# A nanobody against a Geminicoccus Rossmann fold protein

The binder covers a patch of loops and helices on the TIGR00730 family Rossmann fold protein from Geminicoccus. This surface mixes small hydrophobic side chains with exposed backbone, a histidine and positively charged residues.

Target sequence: MDATSSGRPLQVAVFCGSRPGRDPVHAALAKELGQAIGGRGWRLVYGGGHVGLMGIVAQAVLDGGGQVHGIITQHLVGREVAMPGLQKLDVVDTMFERKRLLIDGSDAYIVLPGGFGTVDELLDVLTLKQLDEHRKPIVLLDSTGRFWAPWLALARHLVDEGFAGPSALALAAEAADVEAALRLAEAAPGTAELA

Starting nanobody: EVQLVESGGGLVQAGGSLRLSCAASGSTISGYDGGWYRQAPGKQRVVVASIFGEDFTIYSNSVKGRFTISRDNAKNTVYLQMNSLKPEDTAVYYCWLFGEDDSSYWGQGTQVTVSS

In silico complex, binder last:
């Protein structure tokens, strides 16, 4: 299956922390991811902020001559400092609208380490995939080998307690490096439409 | 309350150097994101240099190799060393901090003017 069947570059959402995290490996991984997205001619779709891992990924794509589409709420423009110099920046009124545009506007989702906002975005795309609202790749990317382990333990617990079937554990794939993450992200053609 | 106070601006000839300082109070800078933006007359405020977390630094292409961002955690201060200054570096320079409360804070700005 061909990621360019519509004649446009792959739109990859990156969900990641508004902080860089304690371990500098996360910042290095975010920069490497942005470089690789830009180098493949794909487009980054992300939360639009300049802070933390978000800013690092976006800047790395821009430095490589790539395309960046940011989506930020009006109230976060000041808090997360809307990223300057993006090819497209949507400023929306609510977090629900922000998440809708991030999700609908993307062909694949790569999730870097992050806080509550990152896990919130992960759960949205997982739930929508579980309910067959999309079939897009969801990739948990972490080079430390341990950041996502507590989430996977929680997901297994939900299955063990009978609130989800075992197939729910296959909705997302894990990647330990950027090349693996991008390979997983392009494994199925995207159907997302740009607004 | 978080306050950021910039200093070190001024008038300098092209090719010269300046060091900007940003003293923070009301929040520690250790481990948090900080940086410098600038706004030239009639233009939008743009990023110059950022420091993320401990020591992950990013520079705009227009200043890479000439400017260096650093911090002194003991003095709770962020610095911008500006070398090989050009007239196009003329702007008001603003210090920025993403603080403990997940909010951004700005200084009031310091003028840098580079004469040809």
């Amino acid at each position: 299956m061909d990621a360019t069947s519509s004649g446009r570059p792959l739109q990859v959402a990156v969900f990641c922390g508004s902080r860089p995290g304690r371990d500098p490996v996360h910042a290095a991984l975010a920069k490497e991811l942005g470089q690789a997205i830009g180098g493949r001619g794909w487009r980054l779709v992300y939360g639009g902020g300049h802070v933390g891992l978000m800013g690092i990924v976006a800047q790395a794509v821009l430095d490589g001559g790539g395309q960046v589409h940011g989506i930020i709420t009006q109230h976060l423009v000041g808090r997360e400092v809307a990223m300057p110099g993006l090819q497209k920046l949507d400023v929306v009124d609510t977090m629900f609208e922000r998440k809708r545009l991030l999700i609908d506007g993307s062909d694949a989702y790569i999730v870097l380490p992050g806080g509550f906002g990152t896990v919130d975005e992960l759960l949205d795309v997982l739930t929508l995939k579980q309910l067959d609202e999309h079939r897009k790749p969801i990739v948990l990317l972490d080079s430390t080998g341990r950041f996502w382990a507590p989430w996977l333990a929680l997901a297994r617990h939900l299955v063990d307690e009978g609130f989800a079937g075992p197939s729910a554990l296959a909705l997302a794939a894990e990647a330990a490096d950027v090349e693996a993450a991008l390979r997983l992200a392009e494994a199925a053609p995207g159907t997302a439409e740009l607004a | 309350e978080v306050q950021l106070v910039e200093s070190g601006g001024g008038l300098v000839q092209a090719g010269g150097s300046l060091r900007l300082s940003c003293a923070a109070s009301g929040s520690t800078i250790s481990g948090y994101d900080g940086g410098w933006y600038r706004q030239a007359p009639g233009k939008q405020r743009v990023v110059v240099a950022s420091i993320f977390g401990e020591d992950f630094t990013i520079y705009s292409n227009s200043v890479k190799g000439r400017f260096t961002i650093s911090r002194d955690n003991a003095k709770n201060t962020v610095y911008l060393q500006m070398n090989s200054l050009k007239p196009e570096d003329t702007a008001v320079y603003y210090c920025w901090l993403f603080g403990e409360d997940d909010s951004s804070y700005w200084g009031q700005g310091t003028q840098v003017t580079v004469s040809s």

All structures and outcomes here are computed, and none has been measured experimentally. Numbering runs sequentially along each chain. Substitutions always refer to the binder, whose binding loops are CDR1, CDR2 and CDR3. Each candidate is built from the running best and compared with it.

## CDR3 beside target Arg79

The first candidate, p.Ser104Leu, has much lower predicted affinity than the starting design. Binder Ser104 hydrogen-bonds to the backbone of target Arg79. Leucine has no hydroxyl and needs more room, which may explain the loss, but the variant yields no reliable binding geometry in which to check this.

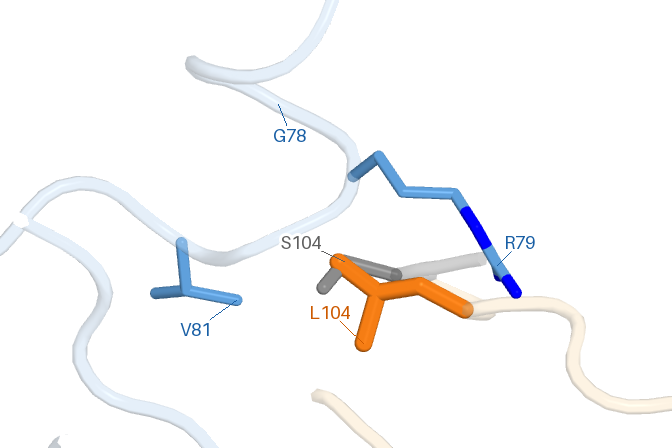
The site of p.Ser104Leu, with the old side chain in gray, the new one in orange, and target Gly78, Arg79 and Val81 in blue. Throughout, dashed lines are the polar contacts of just the one model drawn; some don't hold up in repeat predictions, and the text doesn't count them.

## CDR2 and the neighbouring loops

With p.Phe52Tyr, predicted affinity is higher, and this candidate becomes the running best. In CDR2, Phe52 rests against target Val51, Gly52 and Ile56. Tyrosine keeps these contacts, adds target Pro20 and Gly55, and hydrogen-bonds to both the backbone and side chain of target His50. Binder Ser50 also gains a bond to that histidine, while binder Phe98 meets target Arg19. The added hydroxyl seems to supply a polar anchor without sacrificing the ring's packing.

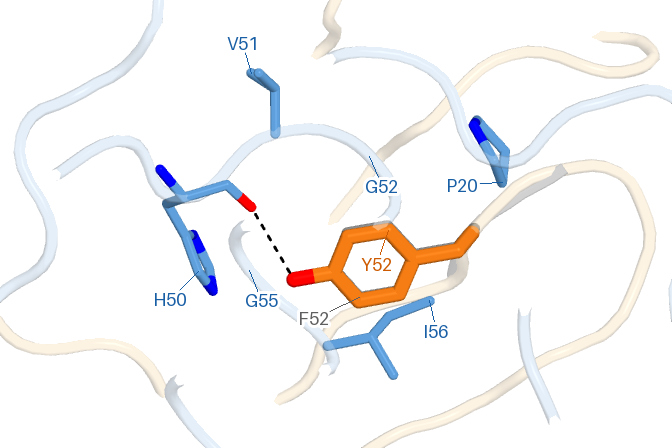
The p.Phe52Tyr substitution among target Pro20, His50, Val51, Gly52, Gly55 and Ile56.

The pair p.Tyr32Ile + p.Tyr52Lys lowers predicted affinity sharply. Tyr32 in CDR1 lies against target Arg19, whereas isoleucine finds no lasting partner. Binder Lys52 still reaches the backbone of target His50 and touches target Ile56, but loses the ring's other contacts. Binder Asp33 also loses its packing against target Pro20. Either substitution could account for the drop.

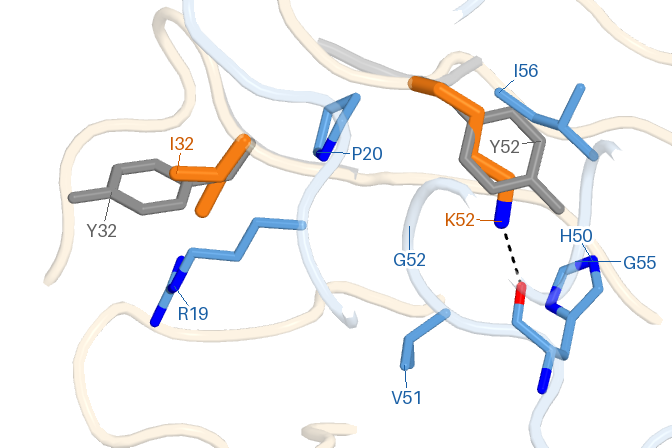
The p.Tyr32Ile + p.Tyr52Lys pair with target residues including Arg19, Pro20, His50 and Ile56.

Predicted affinity is also much lower for p.Tyr52Met. Methionine touches target His50 and Ile56, but makes neither of tyrosine's hydrogen bonds and gives up target Pro20, Val51, Gly52 and Gly55. A flexible hydrophobic chain appears to be a poor replacement for a flat ring lying across these glycines.

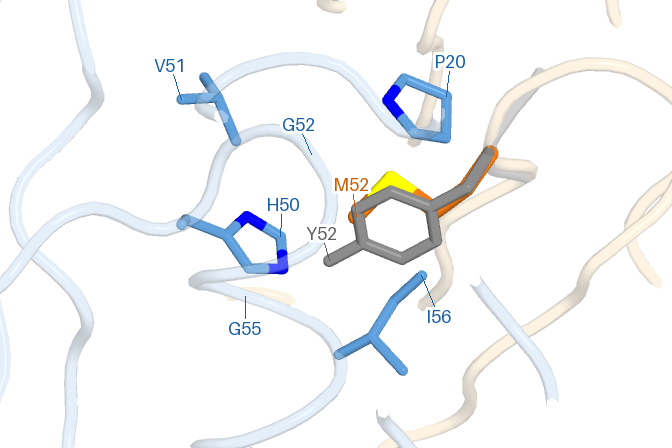
The p.Tyr52Met substitution beside target Pro20, His50, Val51 and Ile56.

In CDR3, p.Asp101Gln gives lower predicted affinity. Both residues only graze target Arg19 and Arg79, but charge acts at a distance, so removing a carboxylate near two arginines may weaken attraction. In addition, binder Phe98 loses target Arg19, and the hydrogen bond from binder Ser104 moves from the backbone of target Arg79 to that of Gly78.

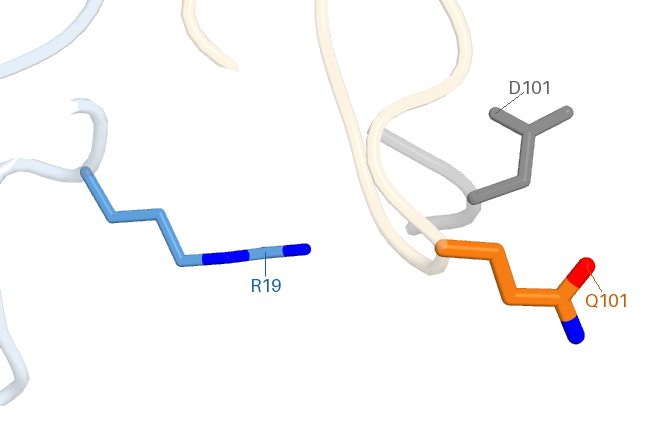
The p.Asp101Gln substitution near target Arg19.

Back in CDR2, p.Tyr52Asn leaves predicted affinity far below the running best. No dependable complex emerges, so its contacts are unknown. Asparagine can form hydrogen bonds, but is probably too short to replace tyrosine's reach to target His50 and its broad packing.

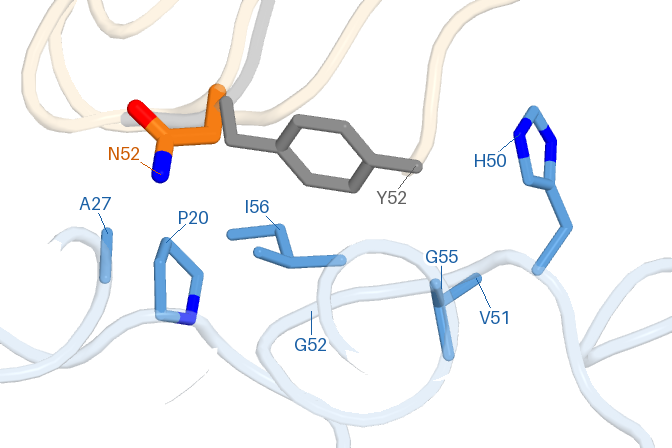
The p.Tyr52Asn variant laid onto the earlier design's pose, near target Pro20, His50, Val51 and Ile56.

## CDR3 around target Arg19

Combining p.Phe98Lys + p.Ser103Met lowers predicted affinity. Binder Phe98 lies against target Arg19 and Val51. Lysine keeps the valine contact and bonds to the backbone of target Ser18, but brings a positive charge close to the arginine. The backbone hydrogen bonds from binder Gly99 and Glu100 to target Arg19 disappear. Meanwhile, binder Met103 exchanges serine's hydrogen bond to target Arg79 for packing. Charge repulsion is a plausible cause, although the two effects cannot be separated.

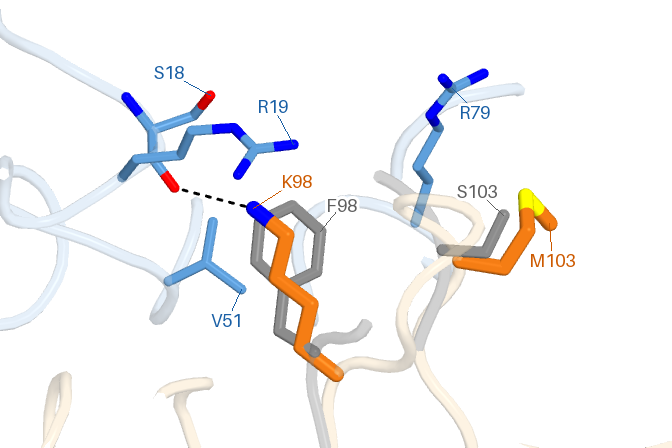
The p.Phe98Lys + p.Ser103Met pair with target Ser18, Arg19, Val51 and Arg79.

For p.Gly99Asp, predicted affinity is lower. Glycine's backbone hydrogen bond to target Arg19 is lost, and aspartate makes no persistent contact. Binder Phe98 shifts from target Arg19 to Arg79, and binder Ser104 from target Arg79 to Gly78. The loop appears to rearrange, so an extra acid need not help even near arginines.

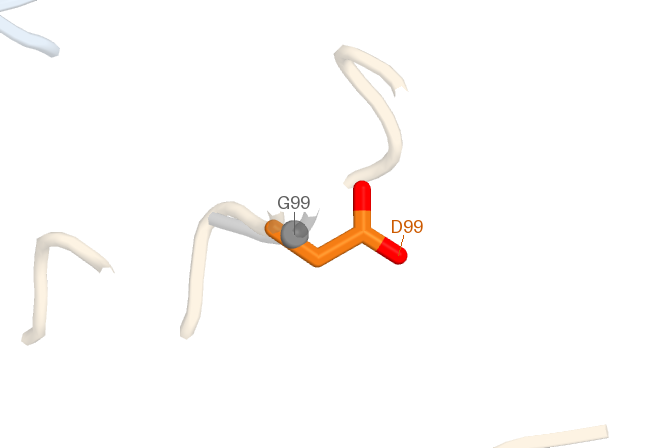
The p.Gly99Asp substitution, with no target residue close enough to draw.

At the same position, p.Gly99Leu raises predicted affinity and joins Tyr52 in the running best. Leucine keeps the backbone bond to target Arg19 and adds no contact, so the contacts do not explain the gain. One possibility is that it restricts the loop's flexibility while preserving a shape that aspartate disturbs.

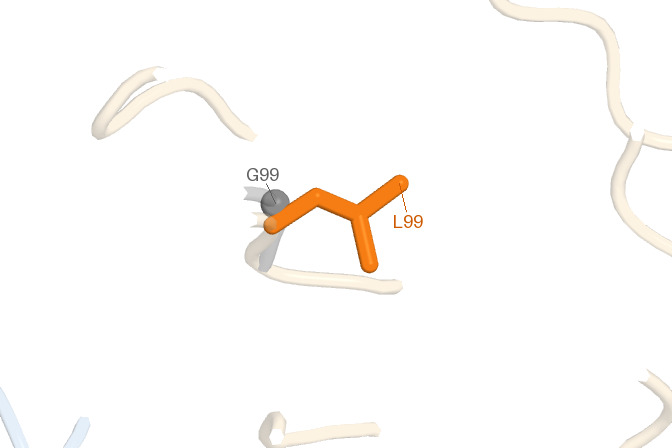
The p.Gly99Leu substitution, with no target residue near enough to appear.

## The helical face and the base of CDR3

The candidate p.Phe56Trp has lower predicted affinity. Both rings at this CDR2 position touch the same helical residues, target Ala27, Ala28, Lys31 and Ile56. The larger ring gains no partner, and the contacts give no clear reason for the decline.

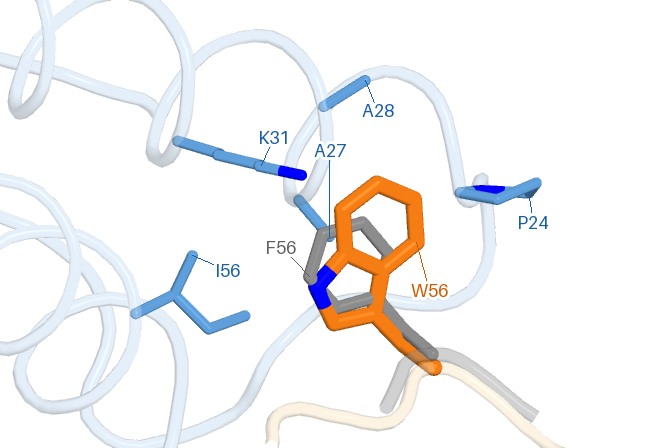
The p.Phe56Trp substitution with target Pro24, Ala27, Ala28, Lys31 and Ile56.

Predicted affinity falls steeply with p.Trp96Asn. At the base of CDR3, Trp96 sits against target His50 and Val81. The variant cannot be placed on the target with confidence, which suggests that a small polar amide cannot replace this broad aromatic surface.

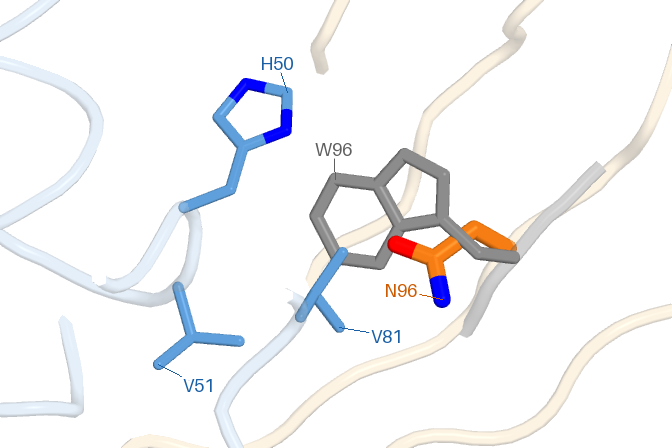
The p.Trp96Asn variant laid onto the earlier design's pose, beside target His50, Val51 and Val81.

With p.Phe98Arg, predicted affinity is lower. Like lysine before it, arginine bonds to the backbone of target Ser18 and retains target Val51, but loses the packing against target Arg19. Binder Tyr52 also loses target Val51, which binder Trp96 now touches. The new hydrogen bond apparently does not repay the loss of a neutral ring beside the target's arginine.

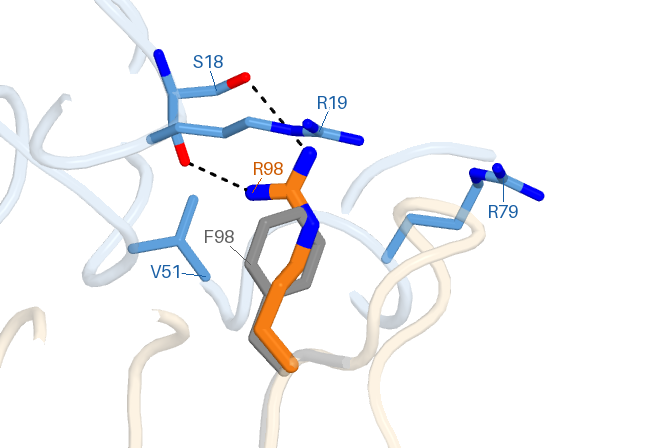
The p.Phe98Arg substitution among target Ser18, Arg19, Val51 and Arg79.

Together, p.Ile58Met + p.Phe98Tyr give higher predicted affinity, and both are carried forward. In CDR2, Ile58 touches target Ile56 and Gln59, and the longer methionine extends this to target Lys31 and Ala60. Binder Tyr98 preserves phenylalanine's contacts with target Arg19 and Val51. Wider helical packing with a ring retained could explain the gain, but neither substitution is tested alone.

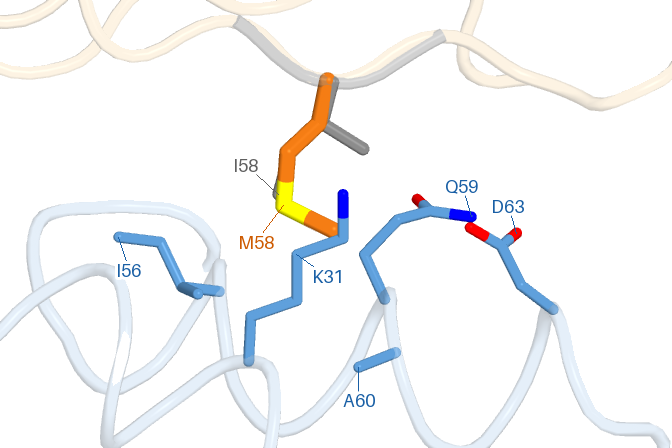
The p.Ile58Met substitution with target Lys31, Ile56, Gln59, Ala60 and Asp63.

## Around the target loop at Arg19 and Pro20

The candidate p.Gly53Ser + p.Phe56Tyr shows much lower predicted affinity. Gly53 in CDR2 only brushes target Pro20, while serine bonds to the backbone of target Gly21. Binder Tyr56 keeps phenylalanine's partners, and binder Lys64 gains a salt bridge to target Asp63. However, binder Tyr52 loses its bond to the target His50 side chain and its packing against target Val51 and Gly55. These losses may outweigh the gains, though either substitution could be responsible.

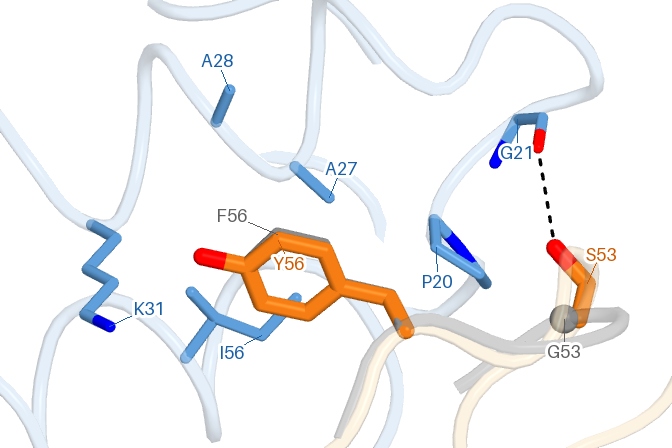
The p.Gly53Ser + p.Phe56Tyr pair with target Pro20, Gly21, Ala27, Ala28, Lys31 and Ile56.

On its own, p.Gly53Tyr also makes predicted affinity much lower. The new ring reaches target Pro20 and Arg22, yet binder Tyr52 loses the same contacts as in the previous candidate. This shared pattern suggests that glycine's small size or backbone freedom lets its neighbour settle into place.

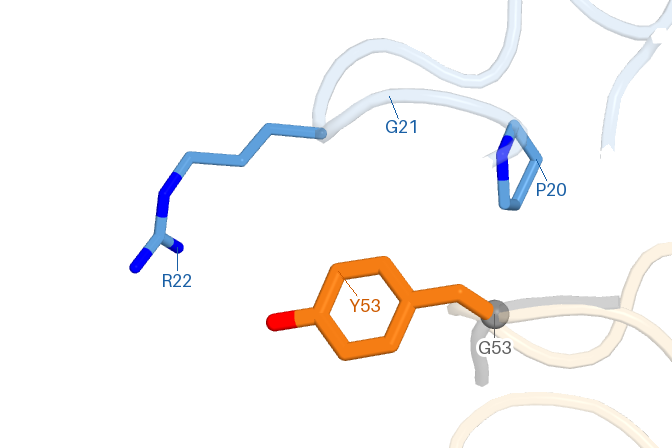
The p.Gly53Tyr substitution beside target Pro20, Gly21 and Arg22.

The CDR3 reversion p.Leu99Gly lowers predicted affinity. The backbone bond to target Arg19 remains, and binder Lys64 gains a salt bridge to target Asp63, but binder Ser104 no longer rests against target Arg79. This agrees with the earlier comparison and fits an indirect effect of leucine on loop shape.

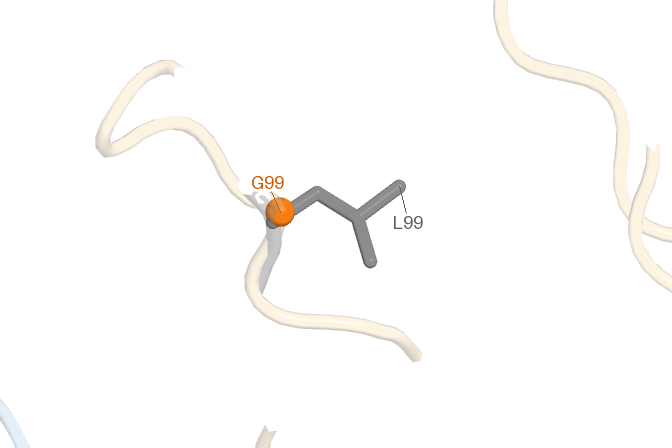
The p.Leu99Gly substitution, with no target residue within drawing range.

In CDR1, p.Asp33Tyr brings a large drop in predicted affinity. Aspartate lies against target Pro20 and hydrogen-bonds to the backbone of target Gly52. Tyrosine may be too bulky for this spot, but there is no trustworthy model of the complex to confirm it.

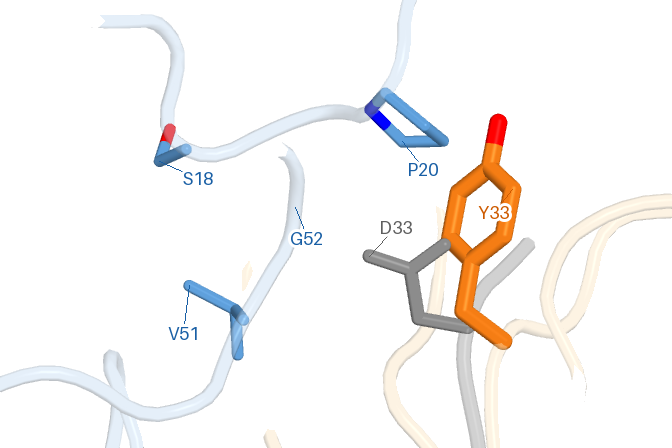
The p.Asp33Tyr substitution with target Ser18, Pro20, Val51 and Gly52.

## The whole interface

The best design overall carries p.Phe52Tyr + p.Ile58Met + p.Phe98Tyr + p.Gly99Leu. Its predicted affinity is much higher than that of the starting nanobody, and its interface is modelled with confidence.

Final sequence: EVQLVESGGGLVQAGGSLRLSCAASGSTISGYDGGWYRQAPGKQRVVVASIYGEDFTMYSNSVKGRFTISRDNAKNTVYLQMNSLKPEDTAVYYCWLYLEDDSSYWGQGTQVTVSS

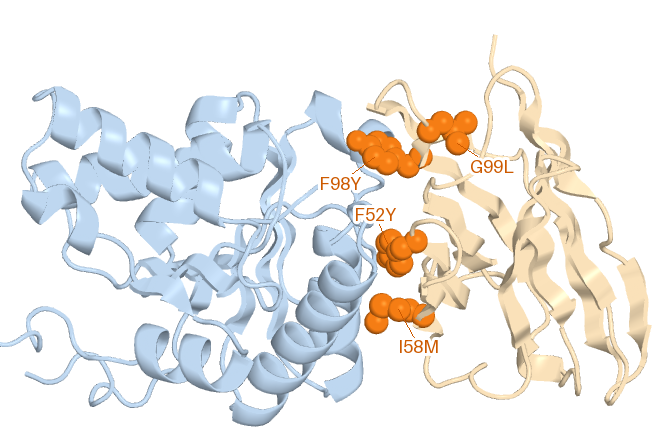
The final complex, with the target in pale blue, the binder in pale orange and the side chains that differ from the start as orange spheres.

The predictions favor a binder that surrounds target His50 with rings and hydroxyls. Binder Tyr52 provides both packing and hydrogen bonds, supported by binder Ser50, Trp96 and the framework's Tyr37. Against the target helices, the preferred binder residues are Phe56 and, as tested together with Tyr98, the long hydrophobic Met58.

Near target Arg19 and Arg79, the predictions favor a neutral aromatic ring at binder position 98, leucine at 99 and aspartate at 101. Binder Asp102, which is never varied, supplies a salt bridge to target Arg19.

They argue against removing the ring at binder position 52 or 96, placing positive charge at 98, replacing Gly53, or putting bulky residues in place of Asp33 and Ser104. On this surface, a new contact is not expected to help if it costs the existing fit around target His50 or Arg19.